Researcher: A tryptophan sits on a helix of our target, a polyketide cyclase/dehydrase/lipid transport protein from Herbaspirillum, and a minibinder lies against it.

The target is: MSAPLPVLVLHVTLPVAAAQAYAFLADPRNMAQWASGLGQGLTQEGGAWVAEGETGKVSIRFAEPNPYGVLDHEVTLPGGARVAVPMRVVANGDAASELTFILFRQPGMDDKKFAEDAQWVMHDLQALQRLLSPPADSAGQAAAPAP

The starting binder is: SIFDAIEYDPDLSEKDKKELIDLVYDLYDELKPLDIKRVTFSKDEPLLVMEIDTKDGYKYVYVLDGDQALGVFFDKNGNVLSNNLYEKKKR

Predicted starting complex, target first:
């Protein structure tokens, strides 16, 4: 029997409704737009999605479509290690959502490496947040009123 | 002092030293009460890392990239106590 792994729960507010965030995130073809390390993106091979990463082939199995905002996936790294990545998006009002990402410290990982992995995850989540944000100069009719 | 540790580190560039000094000023209230045993710096491009070990066995790891740092804090047994995200203050 083994002890539970140390964990961080990382999160970001997305400036879109939960349904919109889910639709974007649930499509594996979008992942390379925000998640680092996927090279030219994912291509489907059977029940998994594969990319050529910086250190070799990476494959990802995604959760089945569901009405609960569950975006869990399993990453298989070069060398065959499998890493669970629990993710979920929930509503935060009509026009925003919260995305959570659970990061488990893998066995043998020291404090520095774990903290570095957490920062990379935050970079990806912030890239996603920017990707789903309107352009900085987009002050159209639906934008907040001018002062 | 942490400032001396930054200043005299043989492997940090002048740019990296500046970024770490700015971070330490931004974190002053958090770092001031720590009874520091050792400070270690490393760079895993583009990440700049400051690790602080306290005399009572706690560990504070700050991972800096550009205008933000993520702090991850560990207890004496290596359990994660907390984390915090810091944005660089304009100077």

Modeller: All structures and outcomes here are computed predictions, plausible guesses rather than measured results. The binder's sheet covers that helix, from D111 past W120 to Q126, and reaches L8 on a target strand.

Researcher: What does the binder mutation K59E, in strand 3, do?

Modeller: It ranks better and becomes the template. K59 lay against target D111, whereas E59 has no lasting contact. The pose shifts, and binder Y58 now hydrogen-bonds to D111, so the gain may come from the new placement.

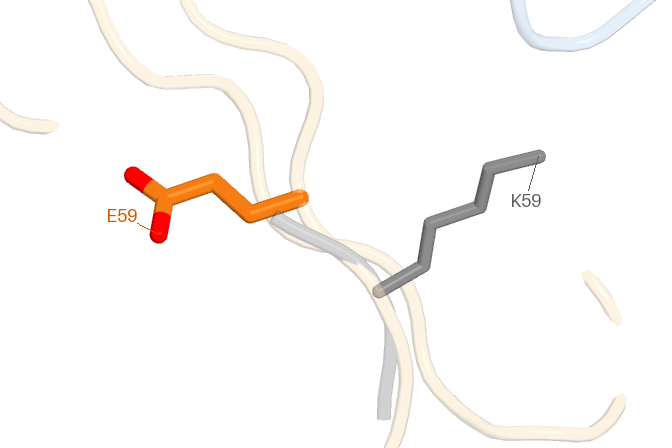
K59E, with the old binder laid onto the new pose and no target residue near enough to draw; close-ups show old side chains gray, new ones orange and target residues blue. Here and below, any dashes link polar atoms that lie close in one sampled model; the text counts only contacts that most of the models share.

Researcher: And D65E, further along that strand?

Modeller: The ranking is essentially unchanged, so the template stays. Either acid forms a salt bridge with target R130, and the extra length seems to add nothing.

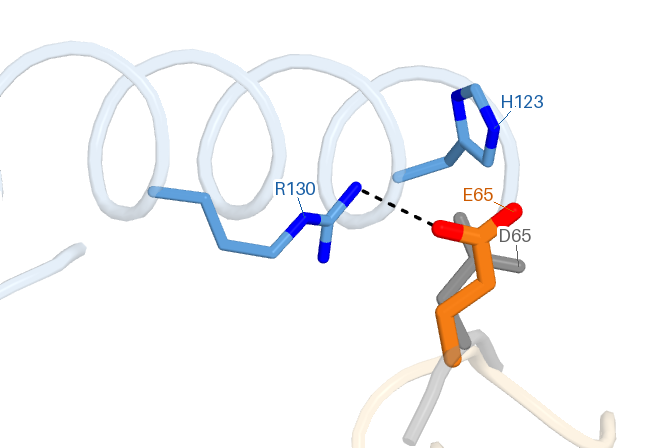
D65E with target H123 and R130.

Researcher: What about Y60I, L64P, F74N and V80I together?

Modeller: That mutant ranks far worse, and cannot be placed reliably. Binder Y60 hydrogen-bonded to target D111, L64 touched Q119 and M122, F74 covered D111 and A115, and V80 met L8 and F114. Proline may disrupt strand 3, but no single mutation can be blamed.

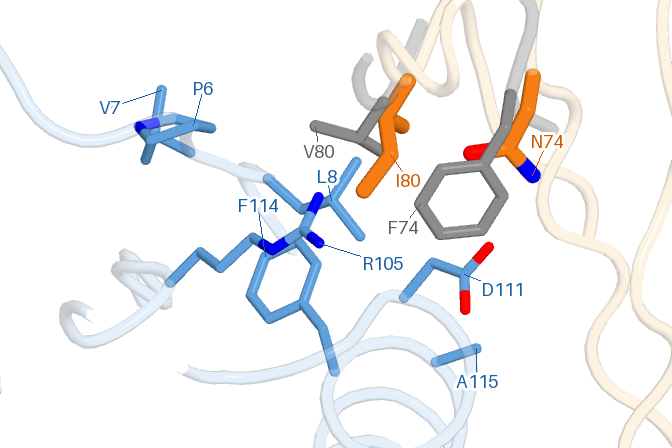
V80I and F74N, laid onto the template's pose, with target L8, D111, F114 and A115.

Researcher: N83F, in strand 5?

Modeller: The predicted effect is strongly negative. N83 only grazed the target's strand, while the ring rests on its L8 and L10. Binder L64 loses target M122, though that hardly explains so large a drop.

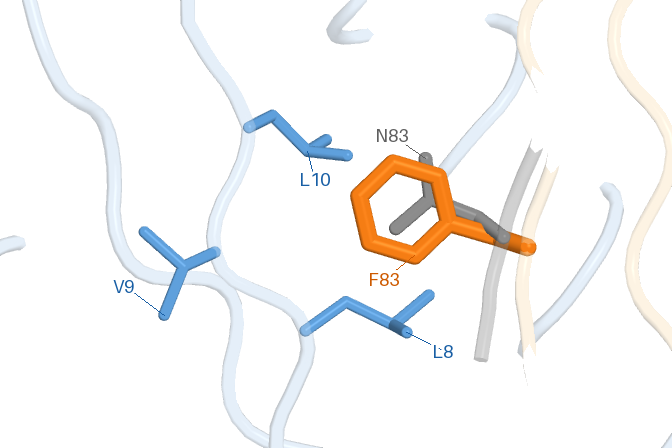
N83F with target L8, V9 and L10.

Researcher: How about Y60K, Y62F, L64R and S82G?

Modeller: They rank much worse, leaving the pose uncertain. Binder Y60 and L64 lay along the target helix, Y62 hydrogen-bonded to its backbone at K112 and E116, and S82 skimmed L8. Removing Y62's hydroxyl or adding charges at snug positions could each be costly.

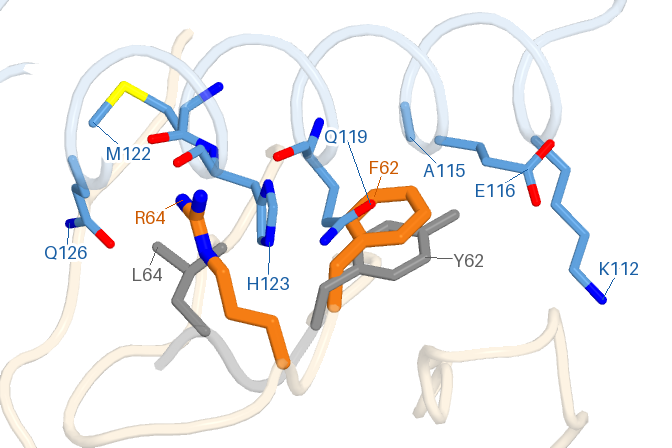
L64R and Y62F, laid onto the template's pose, with target K112, E116, Q119 and M122.

Researcher: Y58W, in strand 3?

Modeller: Predicted affinity is far lower, with no dependable pose. Y58 leaned on target D111 and hydrogen-bonded to it. Tryptophan is bulkier and lacks the hydroxyl, and either difference might matter.

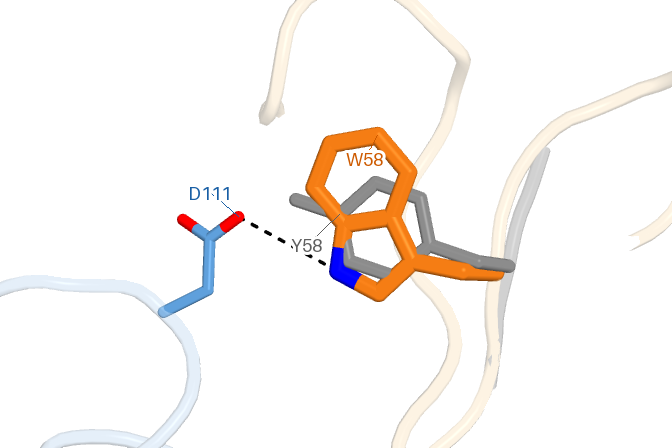
Y58W with target D111.

Researcher: D44G, in strand 1?

Modeller: It ranks worse. Neither residue holds a target contact, and binder E51 even gains a salt bridge to target K112. The contacts don't explain it, though glycine may loosen the strand.

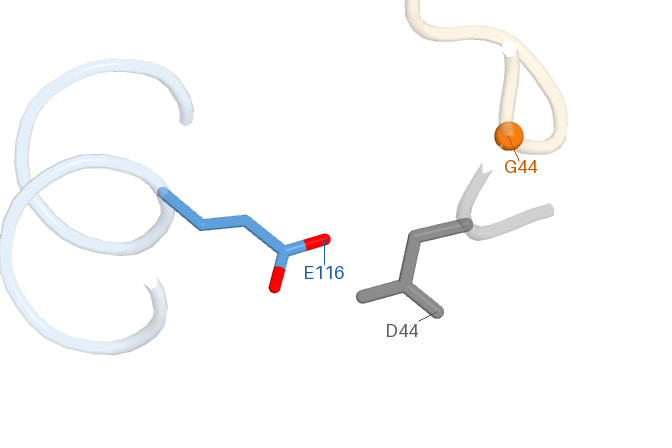
D44G with target E116.

Researcher: F74S, in strand 4?

Modeller: The predicted effect is sharply negative, and the binder has no clear placement. The ring covered target D111 and A115, a surface that small, polar serine presumably cannot fill.

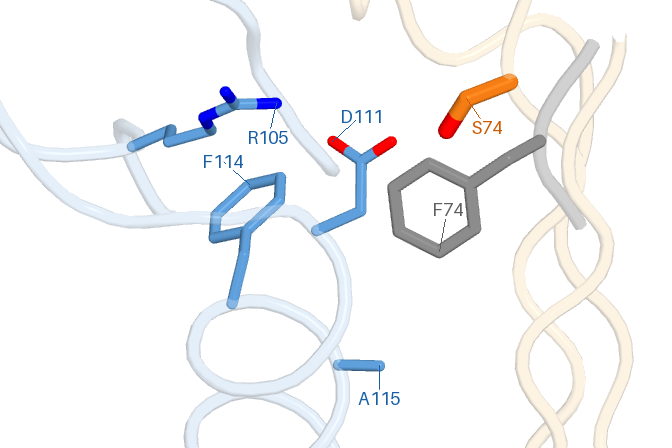
F74S with target R105, D111, F114 and A115.

Researcher: What happens with V49T, L70I, V72M and N83F?

Modeller: Predicted affinity is higher, and all four enter the template. In strand 2, T49 keeps valine's contact with target K112 and adds a hydrogen bond to E116. In strand 4, I70 retains A118 and Q119 but gives up M122, while M72 reaches beyond valine's A115 to L8, F114 and A118. F83 meets L8, L10 and M122.

The pose shifts again, moving binder Y58 off target D111 and E59 onto it. N83F alone ranked far worse, so its value seems to depend on its neighbours or the pose. No one mutation can take the credit.

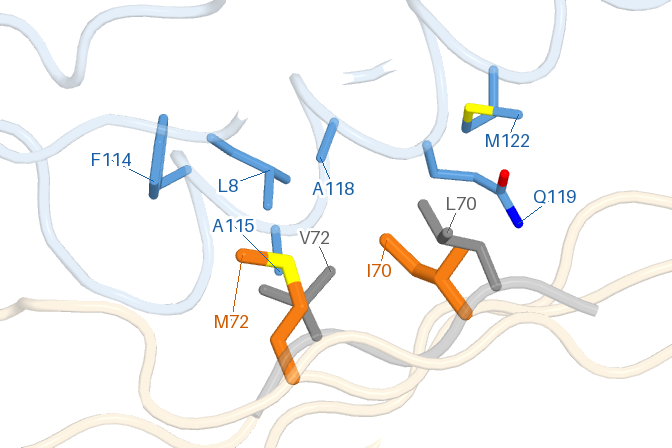
V72M and L70I with target L8, F114, A115, A118, Q119 and M122.

Researcher: With E59 beside target D111, what does E59R do?

Modeller: It ranks worse. Arginine replaces a like-charge pairing with a salt bridge, yet binder D65 loses its hydrogen bond to target H123. Perhaps satisfying one end of the helix unsettles the other.

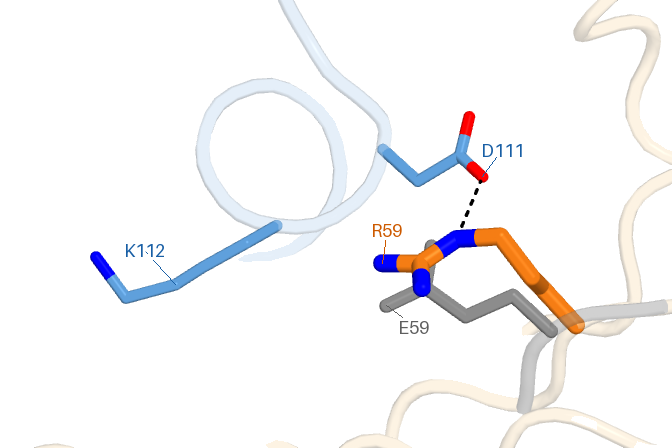
E59R with target D111 and K112.

Researcher: And E59K, M72Y, G78F and N79T?

Modeller: Predicted affinity falls steeply, and no convincing pose emerges. Besides E59's contact with target D111, this alters M72's nonpolar fit and a binder loop, where G78's backbone hydrogen-bonded to R105 and N79 brushed P6. The new rings may crowd the site, but the effects can't be separated.

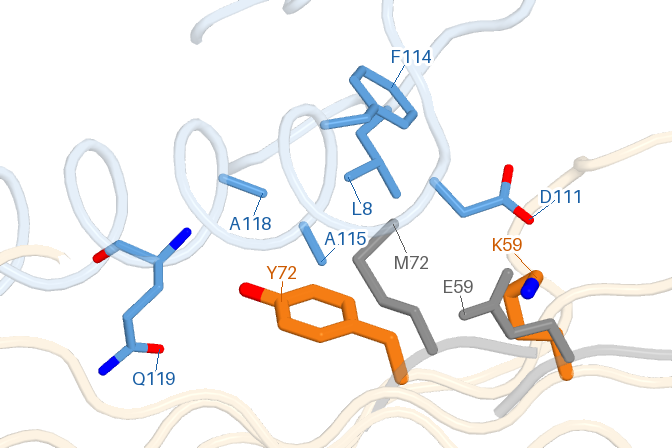
M72Y and E59K with target L8, D111, F114 and A115.

Researcher: V61R, D65E, M72V and F74L?

Modeller: This mutant ranks far worse, its placement in doubt. Binder V61, M72 and F74 all converged on target A115, while D65 bonded to H123. Arginine may be too large there, and the smaller residues at 72 and 74 may leave gaps.

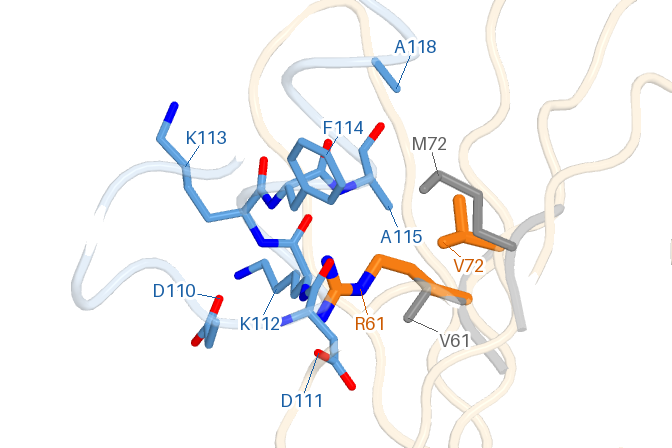
V61R and M72V, laid onto the template's pose, with target D111, F114, A115 and A118.

Researcher: What about D65E alone on this template?

Modeller: The predicted effect is positive, and it is carried forward. D65 touched target Q119 and hydrogen-bonded to H123, whereas E65 lies against both and bonds to both. The extra methylene, neutral earlier, apparently provides useful reach in this pose.

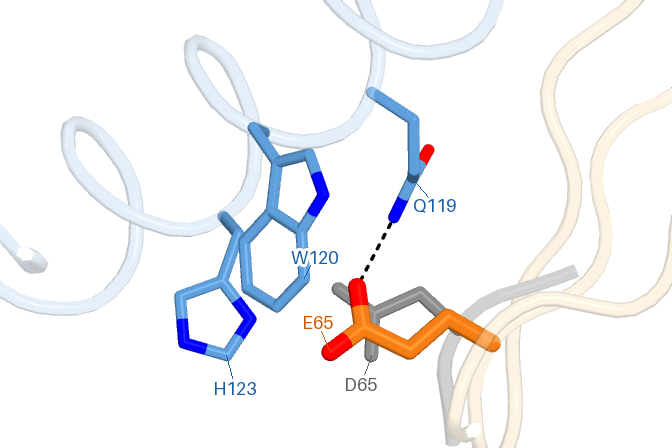
D65E with target Q119, W120 and H123.

Researcher: E51D, in strand 2?

Modeller: Predicted affinity is much lower. E51 lay along target K112, which the shorter aspartate scarcely reaches, and binder V61 loses target D111. The charge is the same, so length probably matters.

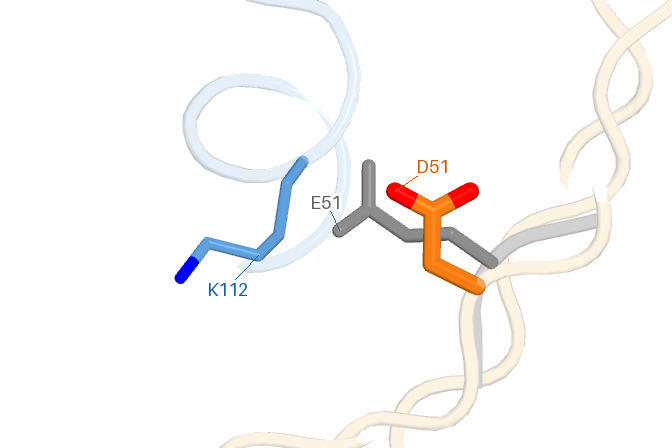
E51D with target K112.

Researcher: M72F?

Modeller: It ranks far worse. Methionine touched target L8, F114 and A115, while the ring meets only A115 and A118. Target M122 passes from binder F83 to I70, and V61 loses D111. A rigid ring seemingly cannot follow the flexible chain's path.

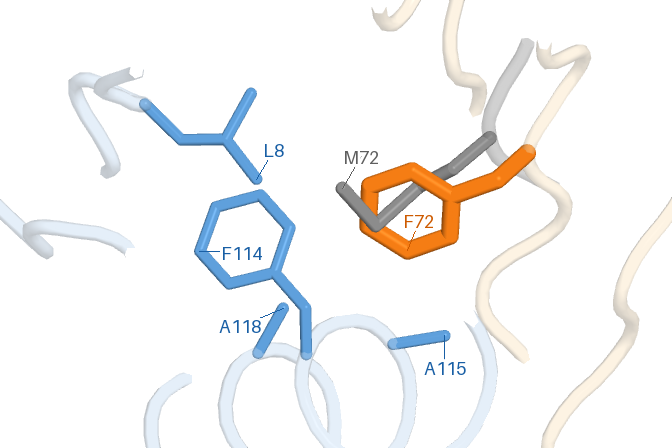
M72F with target L8, F114, A115 and A118.

Researcher: E65P?

Modeller: The predicted effect is heavily negative. Proline still touches target Q119, but both hydrogen bonds go, as does binder V61's contact with D111. It may also distort the strand.

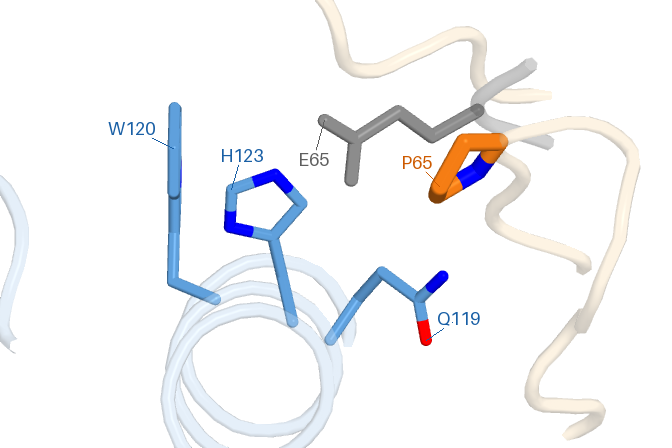
E65P with target Q119, W120 and H123.

Researcher: Which design is best overall?

Modeller: The one carrying V49T, K59E, D65E, L70I, V72M and N83F. It ranks far better than the start, with a confidently predicted interface.

Its sequence is: SIFDAIEYDPDLSEKDKKELIDLVYDLYDELKPLDIKRVTFSKDEPLLTMEIDTKDGYEYVYVLEGDQAIGMFFDKNGNVLSFNLYEKKKR

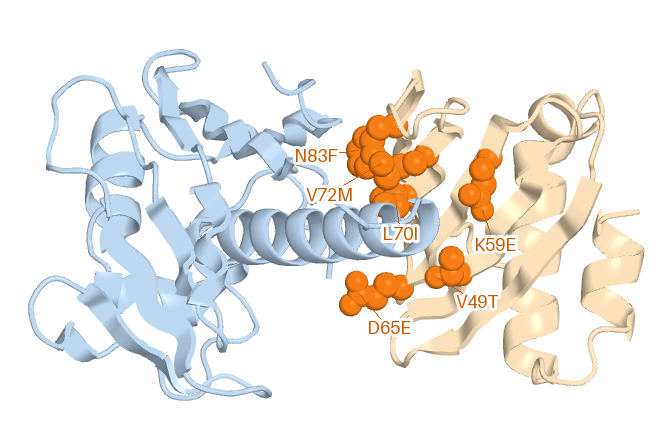
The final complex, with the target pale blue, the binder pale orange and side chains that differ from the start as orange spheres.

Researcher: So what does this target want from a binder?

Modeller: The predictions favor a nonpolar sheet face over the target's L8, L10, F114, A115, A118 and M122. That means flexible methionine at binder position 72, a ring at 74, and compact V61, V63 and I70, with V80 and, in this setting, F83 alongside. Binder P46 and L47 cover target W120.

At the rim, they favor polar side chains with the right reach: binder E51 along target K112, T49 bonding to E116, E65 to Q119 and H123, and Q68 to Q126. Glutamate at 59 fares better than lysine or arginine, despite nearby D111. They disfavor a ring at 72, serine at 74, a shorter acid at 51, glycine at 44 and proline in strand 3.